Q: What is the target, and where does the binder sit?

A: It is a transglycosylase SLT domain-containing protein from Gammaproteobacteria. The binder, a nanobody, covers a mostly helical site where tyrosines and leucines lie among charged residues. All structures and binding effects here are computed, not measured.

Q: Here is the target sequence: MKGVAFGISLSLIPLSSMAADCFDMAGRDYKIDPDLLRAISWQESRFKIDAIGRNPVTGYGSGLMQIDSQHFNELSRYGIKPDHLLSDACLNIYTGAYYLAQA

And the starting nanobody: QVQLVESGGGLVQAGDSLRLACAASGITSSILEMGWFRQAPGKEREYIARIFISIGSTYYADSVKGRYTISRDNAKNTAYLQMNSLKPEDTANYYCAAKDRSNTDVDFGSFDYWGQGTQVTVSS

Here is the predicted structure of the unmutated complex.
């Protein structure tokens, strides 16, 4: 039984068909290397769409790009609610790309 | 340099439907999002709906969720707002807006281009 090969394959399959398209689309739209977006998502969430990461200073990060909770009031005012960032992979990636483009 | 022109407004009765259109022209290749806002007399402008053009995802203000649908047709550069079950409270001037890739405002909700508005009046 080859646990390493199976583990890698299983963790990539549910994300790669949708999230891969959205990384490429967001990268083209924001003029950011899509592989940078992928590397950030791997580092932040290990490609887990519903990841929550604690930050004792700013609150927490949500989803693939770990969108910081400090942005939630502004996002909610314009129709992007915190639970959307945990359930909609493409929205999460686009939101992360937007904030990254500001840096 | 983008121009937005709204159309489809008018006078309707409560319970009716209307479809607004927003035609974008000019240099539109860098437009990433389109949205709709409204302003009733004596009130501040209110966010209604937005669409992310490349991914097609749509989002709505709670005040219209379930009654309004934003879409973009396959002719591109035109966004629509389908408004169902209209109420007198929906009476307002409706504005189309577009967000450019180059928008670096810290306010996520800022939009770069605005239309002139189209009036919707819902009588009881």
């Amino acid at each position: 039984m080859k646990g390493v090969a199976f583990g890698i394959s299983l963790s990539l399959i549910p994300l790669s068909s949708m999230a891969a398209d959205c990384f490429d689309m967001a990268g083209r739209d924001y003029k950011i290397d899509p592989d940078l977006l992928r590397a950030i998502s791997w580092q932040e969430s290990r490609f887990k769409i519903d990841a929550i990461g604690r930050n004792p200073v700013t609150g927490y990060g949500s989803g693939l790009m770990q969108i910081d909770s400090q942005h939630f009031n502004e996002l909610s005012r314009y129709g992007i609610k915190p639970d959307h960032l945990l359930s909609d992979a493409c929205l999460n990636i686009y939101t992360g790309a937007y904030y990254l483009a500001q840096a | 340099q983008v121009q937005l022109v709204e159309s489809g407004g008018g006078l309707v009765q409560a319970g009716d439907s209307l479809r607004l259109a927003c035609a974008a022209s000019g240099i539109t290749s860098s437009i990433l999002e389109m949205g709709w806002f409204r302003q009733a007399p004596g009130k501040e402008r209110e966010y209604i709906a937005r669409i992310f053009i490349s991914i097609g995802s749509t989002y709505y203000a709670d005040s219209v969720k379930g009654r309004y649908t934003i879409s973009r047709d396959n002719a591109k550069n035109t966004a629509y707002l389908q408004m169902n079950s209209l109420k007198p409270e929906d009476t307002a001037n409706y504005y189309c807006a577009a967000k450019d890739r180059s928008n670096t405002d810290v306010d996520f909700g800022s939009f770069d281009y605005w239309g002139q508005g189209t009036q919707v009046t819902v009588s009881s």

How do they meet?

A: With each chain numbered sequentially, the binder's Phe52, Ile55 and Phe108 cover a hydrophobic patch that includes target Ile80, Leu91, Tyr94 and Tyr98. Hydrogen bonds reach target Asp29, Asp88 and the Tyr78 backbone. This design is the current lead, and each mutant is built on and compared with whichever design leads at the time.

Q: What does changing Asp107 to Met in CDR3 do?

A: Predicted binding is greatly reduced. Asp107 sits near the like-charged target Glu74, so removing its charge looks helpful, yet the mutant cannot be placed reliably. The contacts do not explain why.

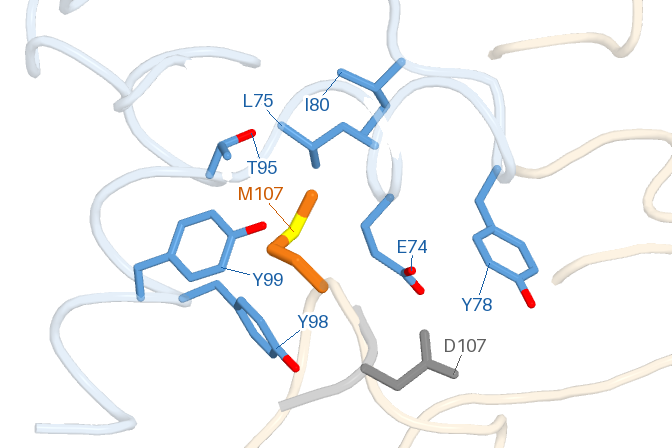
Asp107 (gray) to Met (orange), overlaid on the earlier pose, with target Glu74, Tyr78 and Tyr98 in blue. These views use one predicted model apiece and draw its polar contacts as dashes; the text follows the consensus of the predictions, so the two can differ.

Q: And Asp107 to Pro?

A: This reduces predicted binding. Proline trades the proximity to target Glu74 for contact with Leu75, Tyr78 and Tyr98, but the nanobody sits differently. Its ring may constrain the loop unfavorably.

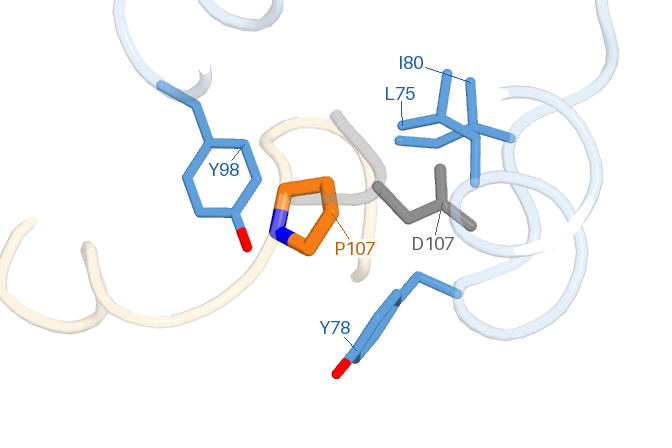
Asp107 to Pro near target Leu75, Tyr78 and Tyr98, with the old binder overlaid on the new pose.

Q: What about its neighbor, Phe108 to Thr?

A: Predicted binding is sharply reduced. Phe108 rests against target Leu75, Ile80 and Tyr98, and no dependable pose emerges with threonine. A small polar side chain probably cannot cover that surface.

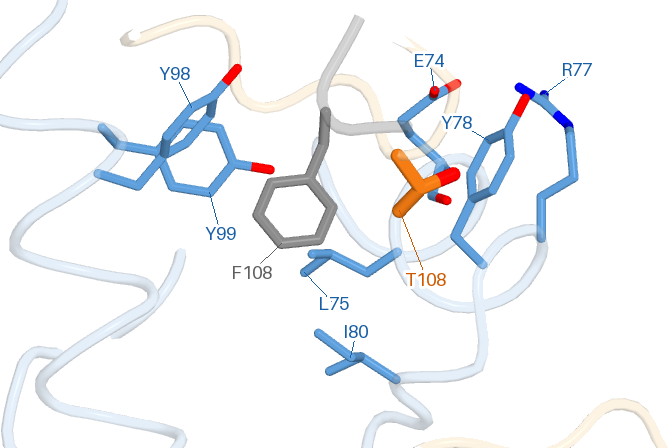
Phe108 to Thr, overlaid on the earlier pose beside target Leu75, Ile80 and Tyr98.

Q: How does Phe52 to Trp in CDR2 fare?

A: Predicted binding is reduced. Both rings touch target Ile80, Leu91 and Tyr94, but surrounding contacts rearrange, and binder Tyr59 loses its hydrogen bond to target Asp88. The larger ring may displace its neighbors.

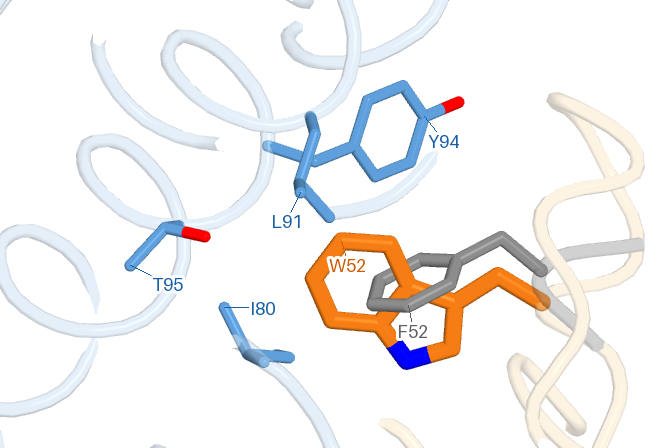
Phe52 to Trp with target Ile80, Leu91 and Tyr94.

Q: Suppose Arg50 to Ser in CDR2 comes with Asp107 to Gln?

A: The pair greatly reduces predicted binding. Arg50 normally hydrogen-bonds to the backbone of target Tyr78, which serine is probably too short to reach. The mutant's placement is uncertain, and neither change can be blamed alone.

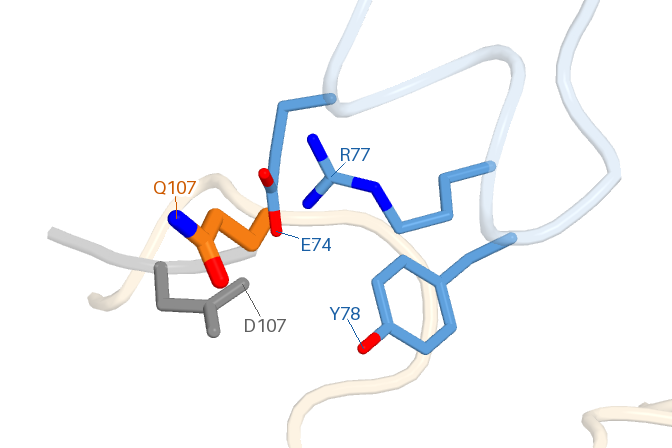
Asp107 to Gln, overlaid on the earlier pose near target Glu74, Arg77 and Tyr78.

Q: What happens with Ile55 to Phe in CDR2?

A: Predicted binding is improved, and this mutant becomes the current lead. Isoleucine touches target Met25, Cys90 and Tyr94; phenylalanine keeps the latter two and exchanges Met25 for Leu91. Its broad ring plausibly fills this hydrophobic patch better. Binder Ser54 and Ser57 also gain hydrogen bonds to target Tyr94 and Asp88, respectively, though binder Phe52 loses contact with Tyr94.

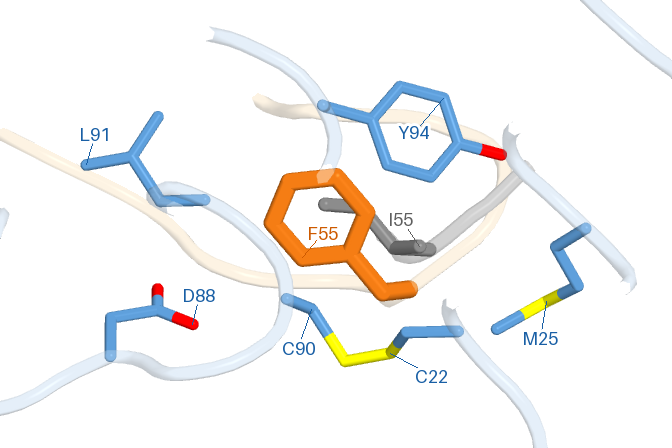
Ile55 to Phe among target Met25, Cys90, Leu91 and Tyr94.

Q: From there, what about Phe55 to Asp with Arg101 to Tyr in CDR3?

A: Predicted binding is strongly reduced, with no trustworthy pose. Aspartate brings charge to the patch around target Leu91, while tyrosine cannot replace Arg101's salt bridge to target Asp29. Either could be costly.

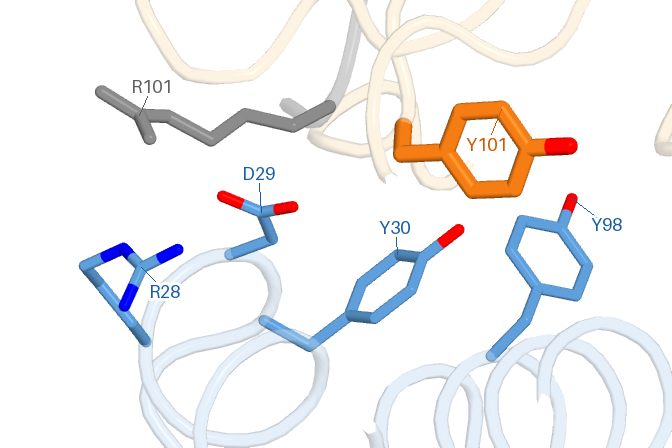
Arg101 to Tyr, overlaid on the earlier pose near target Asp29 and Tyr30.

Q: And Ser54 to Thr in CDR2 with Phe108 to Ile?

A: Together they greatly reduce predicted binding and leave the pose unresolved. In the current lead, Ser54 hydrogen-bonds to target Asp29 and Tyr94, and Phe108 spans a surface including target Leu75, Leu91 and Tyr98. Branching near the backbone may fit poorly at either position.

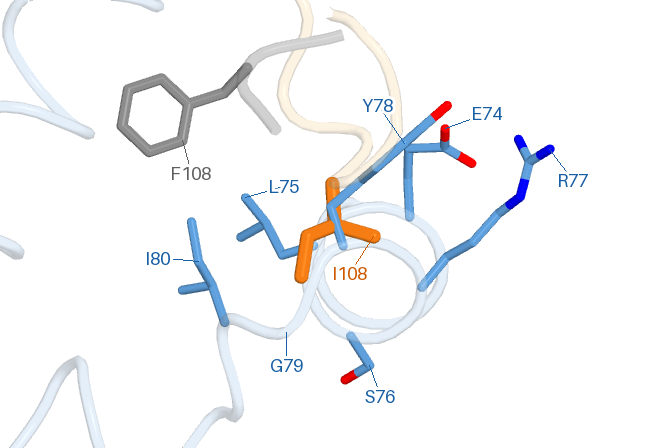
Phe108 to Ile, overlaid on the earlier pose beside target Leu75, Tyr78 and Ile80.

Q: What do Lys99 to Ile and Gly109 to Tyr do in CDR3?

A: Predicted binding is much reduced, and the mutant has no clear placement. Lys99 lies against target Tyr98, while Gly109 grazes target Leu75 and Tyr78. Tyrosine may crowd the loop, although losing the lysine could matter too.

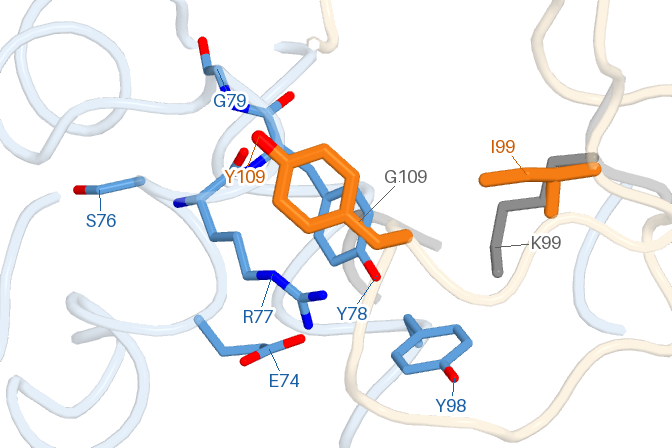
Lys99 to Ile and Gly109 to Tyr, overlaid on the earlier pose with target Glu74, Tyr78 and Tyr98.

Q: How about Tyr59 to Lys in CDR2?

A: It sharply reduces predicted binding. Tyr59 leans on target His84 and Leu91 and hydrogen-bonds to Asp88. Lysine could in principle pair with that aspartate, but no reliable complex emerges, suggesting that the ring matters.

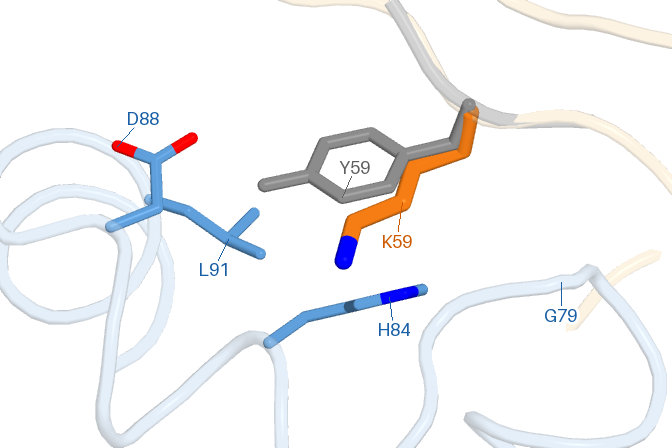
Tyr59 to Lys, overlaid on the earlier pose near target His84, Asp88 and Leu91.

Q: And Leu32 to Glu in CDR1?

A: Predicted binding is greatly reduced. Leucine touches target Asp29 and Tyr30. Glutamate loses Tyr30 and sets a negative charge beside Asp29, which probably repels it.

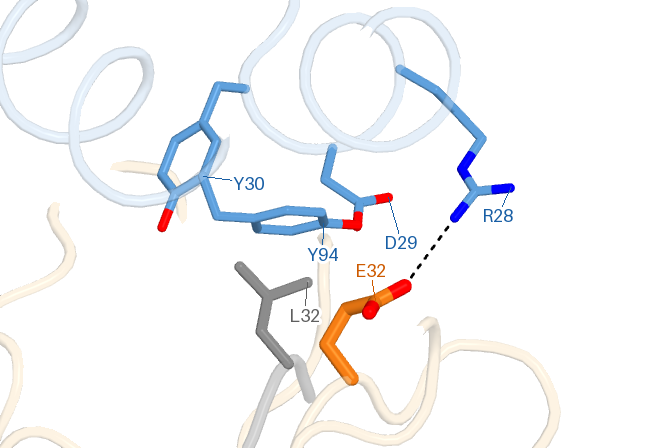
Leu32 to Glu beside target Asp29 and Tyr30.

Q: What about Asp105 to Lys with Asp107 to Leu, both in CDR3?

A: Predicted binding is improved, and both changes join Phe55 in the current lead. Position 105 only brushes target Tyr98 and Gln102, before and after. Leu107 replaces an acid beside target Glu74 with nonpolar contact to Leu75, Tyr78 and Tyr98, while binder Leu32 moves from target Asp29 and Tyr30 to Tyr94. Leucine's shape may suit this surface, but proline reaches the same residues without benefit, and no mutant separates Leu107 from Lys105.

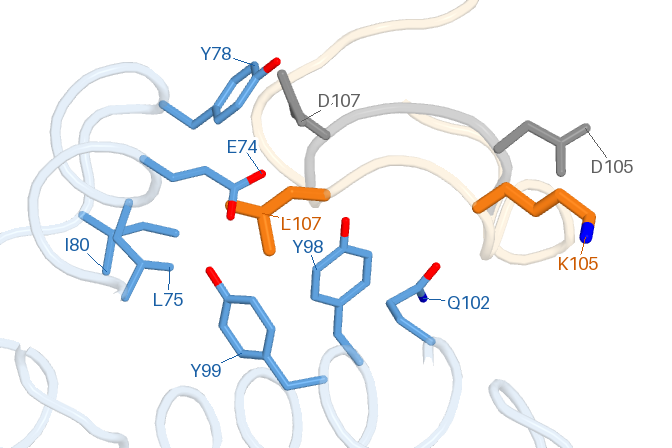
Asp105 to Lys and Asp107 to Leu near target Glu74, Tyr78, Tyr98 and Gln102, with the old binder overlaid on the new pose.

Q: What does Thr104 to Tyr do in that loop?

A: It greatly reduces predicted binding. Thr104 touches target Tyr30, and its backbone hydrogen-bonds to target Gln102. Tyrosine keeps Tyr30 and reaches the adjacent Lys31 but loses that bond, perhaps because its bulk moves the loop.

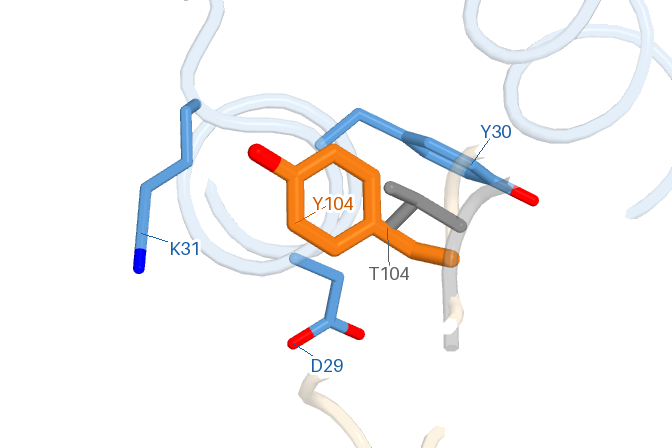
Thr104 to Tyr with target Asp29, Tyr30 and Lys31.

Q: And Phe55 to Tyr?

A: Predicted binding is severely reduced, without a convincing pose. Phe55 now nestles among target Cys22, Cys90, Leu91 and Tyr94. The added hydroxyl may lack room or a hydrogen-bond partner there.

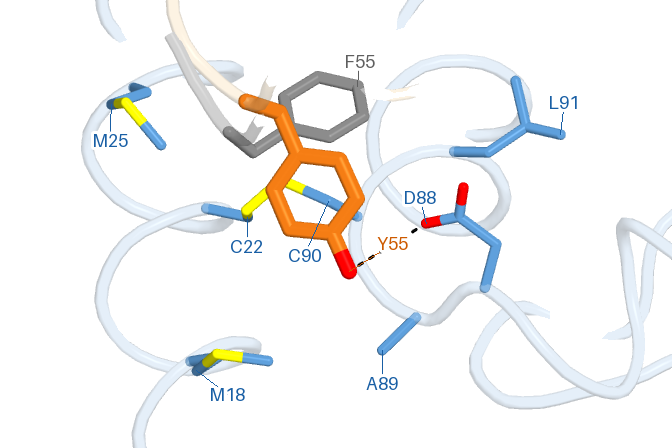
Phe55 to Tyr near target Cys22, Cys90 and Leu91.

Q: How does Glu33 to Gly in CDR1 fare?

A: The change improves predicted binding and is kept in the current lead. Neither residue contacts the target consistently, so the effect is presumably indirect, perhaps through loop flexibility or lost charge. Binder Tyr59 moves from target His84 and Asp88 to Gly79 and Lys81, and binder Arg50 loses its bond to the target Tyr78 backbone. These exchanges do not clearly explain the gain.

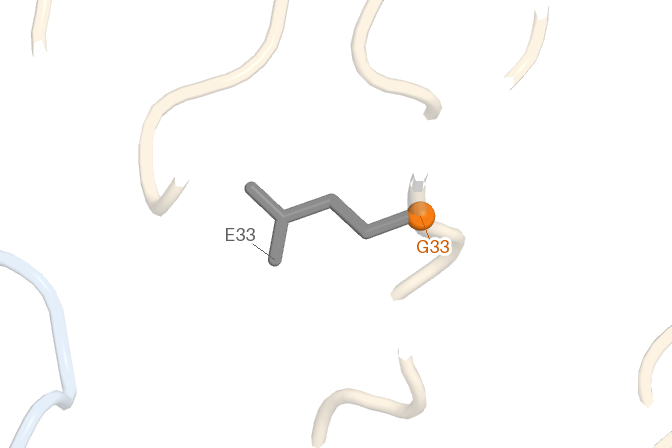
Glu33 to Gly, with no target residue close enough to be drawn.

Q: What about Arg50 to Ile?

A: Predicted binding is strongly reduced. Arg50 now hydrogen-bonds to the backbone of target Gly79, whereas isoleucine makes no lasting contact and the nanobody shifts. Arginine's long polar reach probably helps set the orientation.

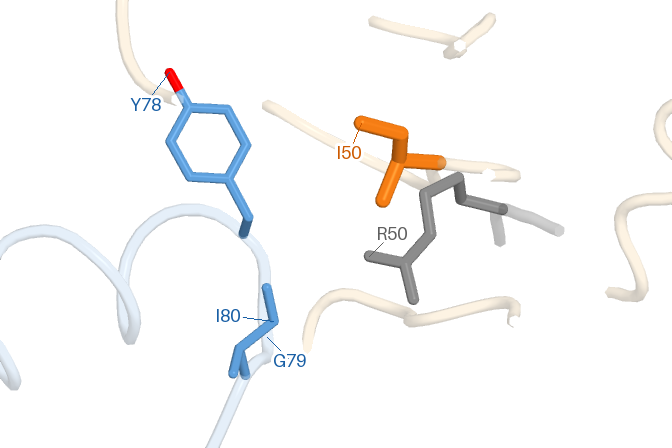
Arg50 to Ile near target Tyr78, Gly79 and Ile80.

Q: And Arg101 to Lys?

A: Predicted binding is greatly reduced. Both side chains touch target Asp29 and form a salt bridge with it, so the contacts leave this loss unexplained.

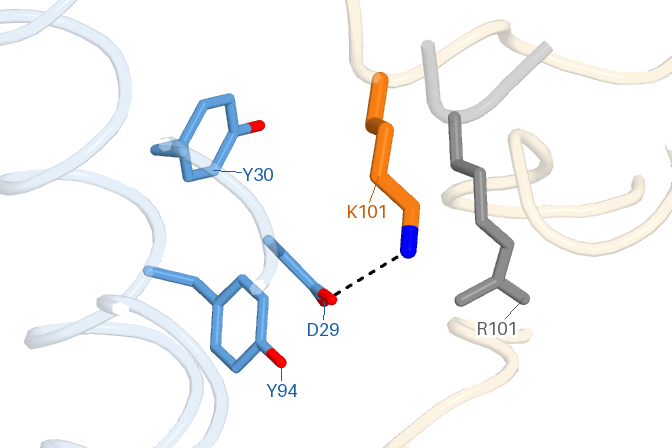
Arg101 to Lys with target Asp29, Tyr30 and Tyr94.

Q: What follows from Leu32 to Pro?

A: Predicted binding is sharply reduced, and the pose becomes uncertain. Leu32 rests on target Tyr94; proline may give up that contact and distort CDR1.

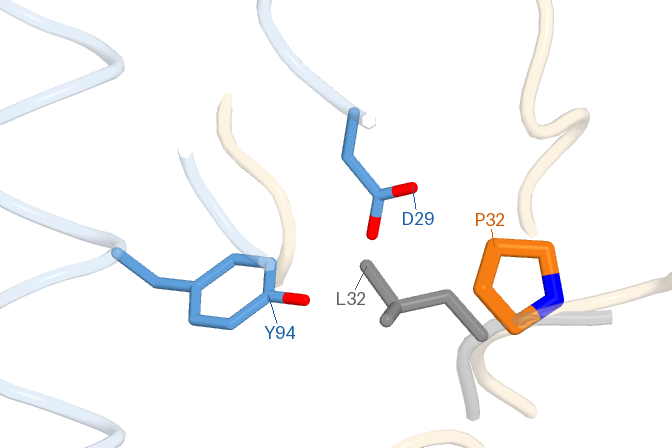
Leu32 to Pro near target Asp29 and Tyr94.

Q: And Arg50 to Gln with Tyr59 to Asn?

A: This pair greatly reduces predicted binding, leaving no reliable placement. Arg50 bonds to the target Gly79 backbone, and Tyr59 lies against target Gly79 and Lys81. The shorter amides may not reach that loop, though their effects cannot be separated.

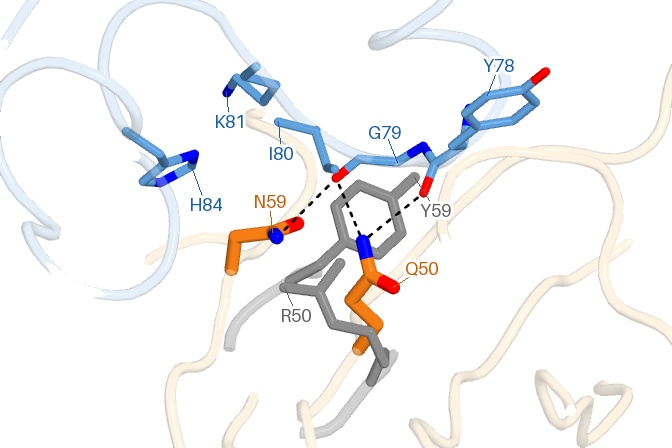
Arg50 to Gln and Tyr59 to Asn near target Gly79, Lys81 and His84.

Q: Which design is best overall?

A: The one carrying Glu33 to Gly, Ile55 to Phe, Asp105 to Lys and Asp107 to Leu. Its predicted binding is greatly improved over the start, and its interface is modelled with confidence.

Its sequence is: QVQLVESGGGLVQAGDSLRLACAASGITSSILGMGWFRQAPGKEREYIARIFISFGSTYYADSVKGRYTISRDNAKNTAYLQMNSLKPEDTANYYCAAKDRSNTKVLFGSFDYWGQGTQVTVSS

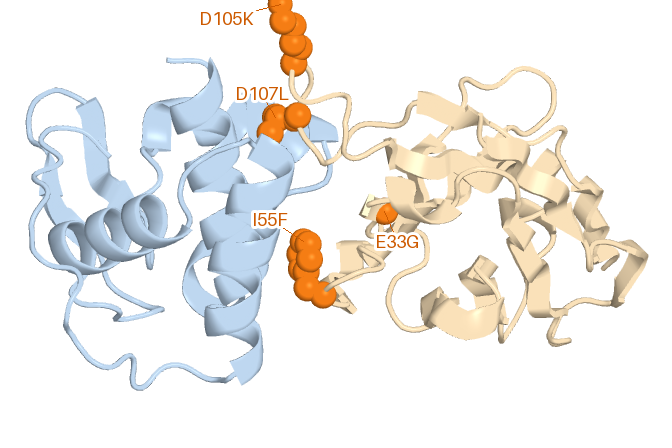
The final complex, with the target pale blue, the binder pale orange and the changed side chains as orange spheres.

Q: What does this target want from a binder?

A: The predictions favor phenylalanine at binder position 55, against target Cys90 and Tyr94, and at 108, against target Ile80, Leu91 and Tyr98, supported by binder Phe52 and Leu32. Around them, they favor Arg50 and Tyr59 at the target's Gly79 loop, Arg101 at target Asp29, and compact Thr104 by target Tyr30. Leu107, against target Leu75 and Tyr78, is favored together with Lys105, and Gly33 appears to help indirectly.

They disfavor an acid or proline at 32, extra bulk at 52 or 104, a ring hydroxyl at 55, and smaller side chains at 50 or 108. Hydrophobicity alone is not enough at 107, nor positive charge alone at 101.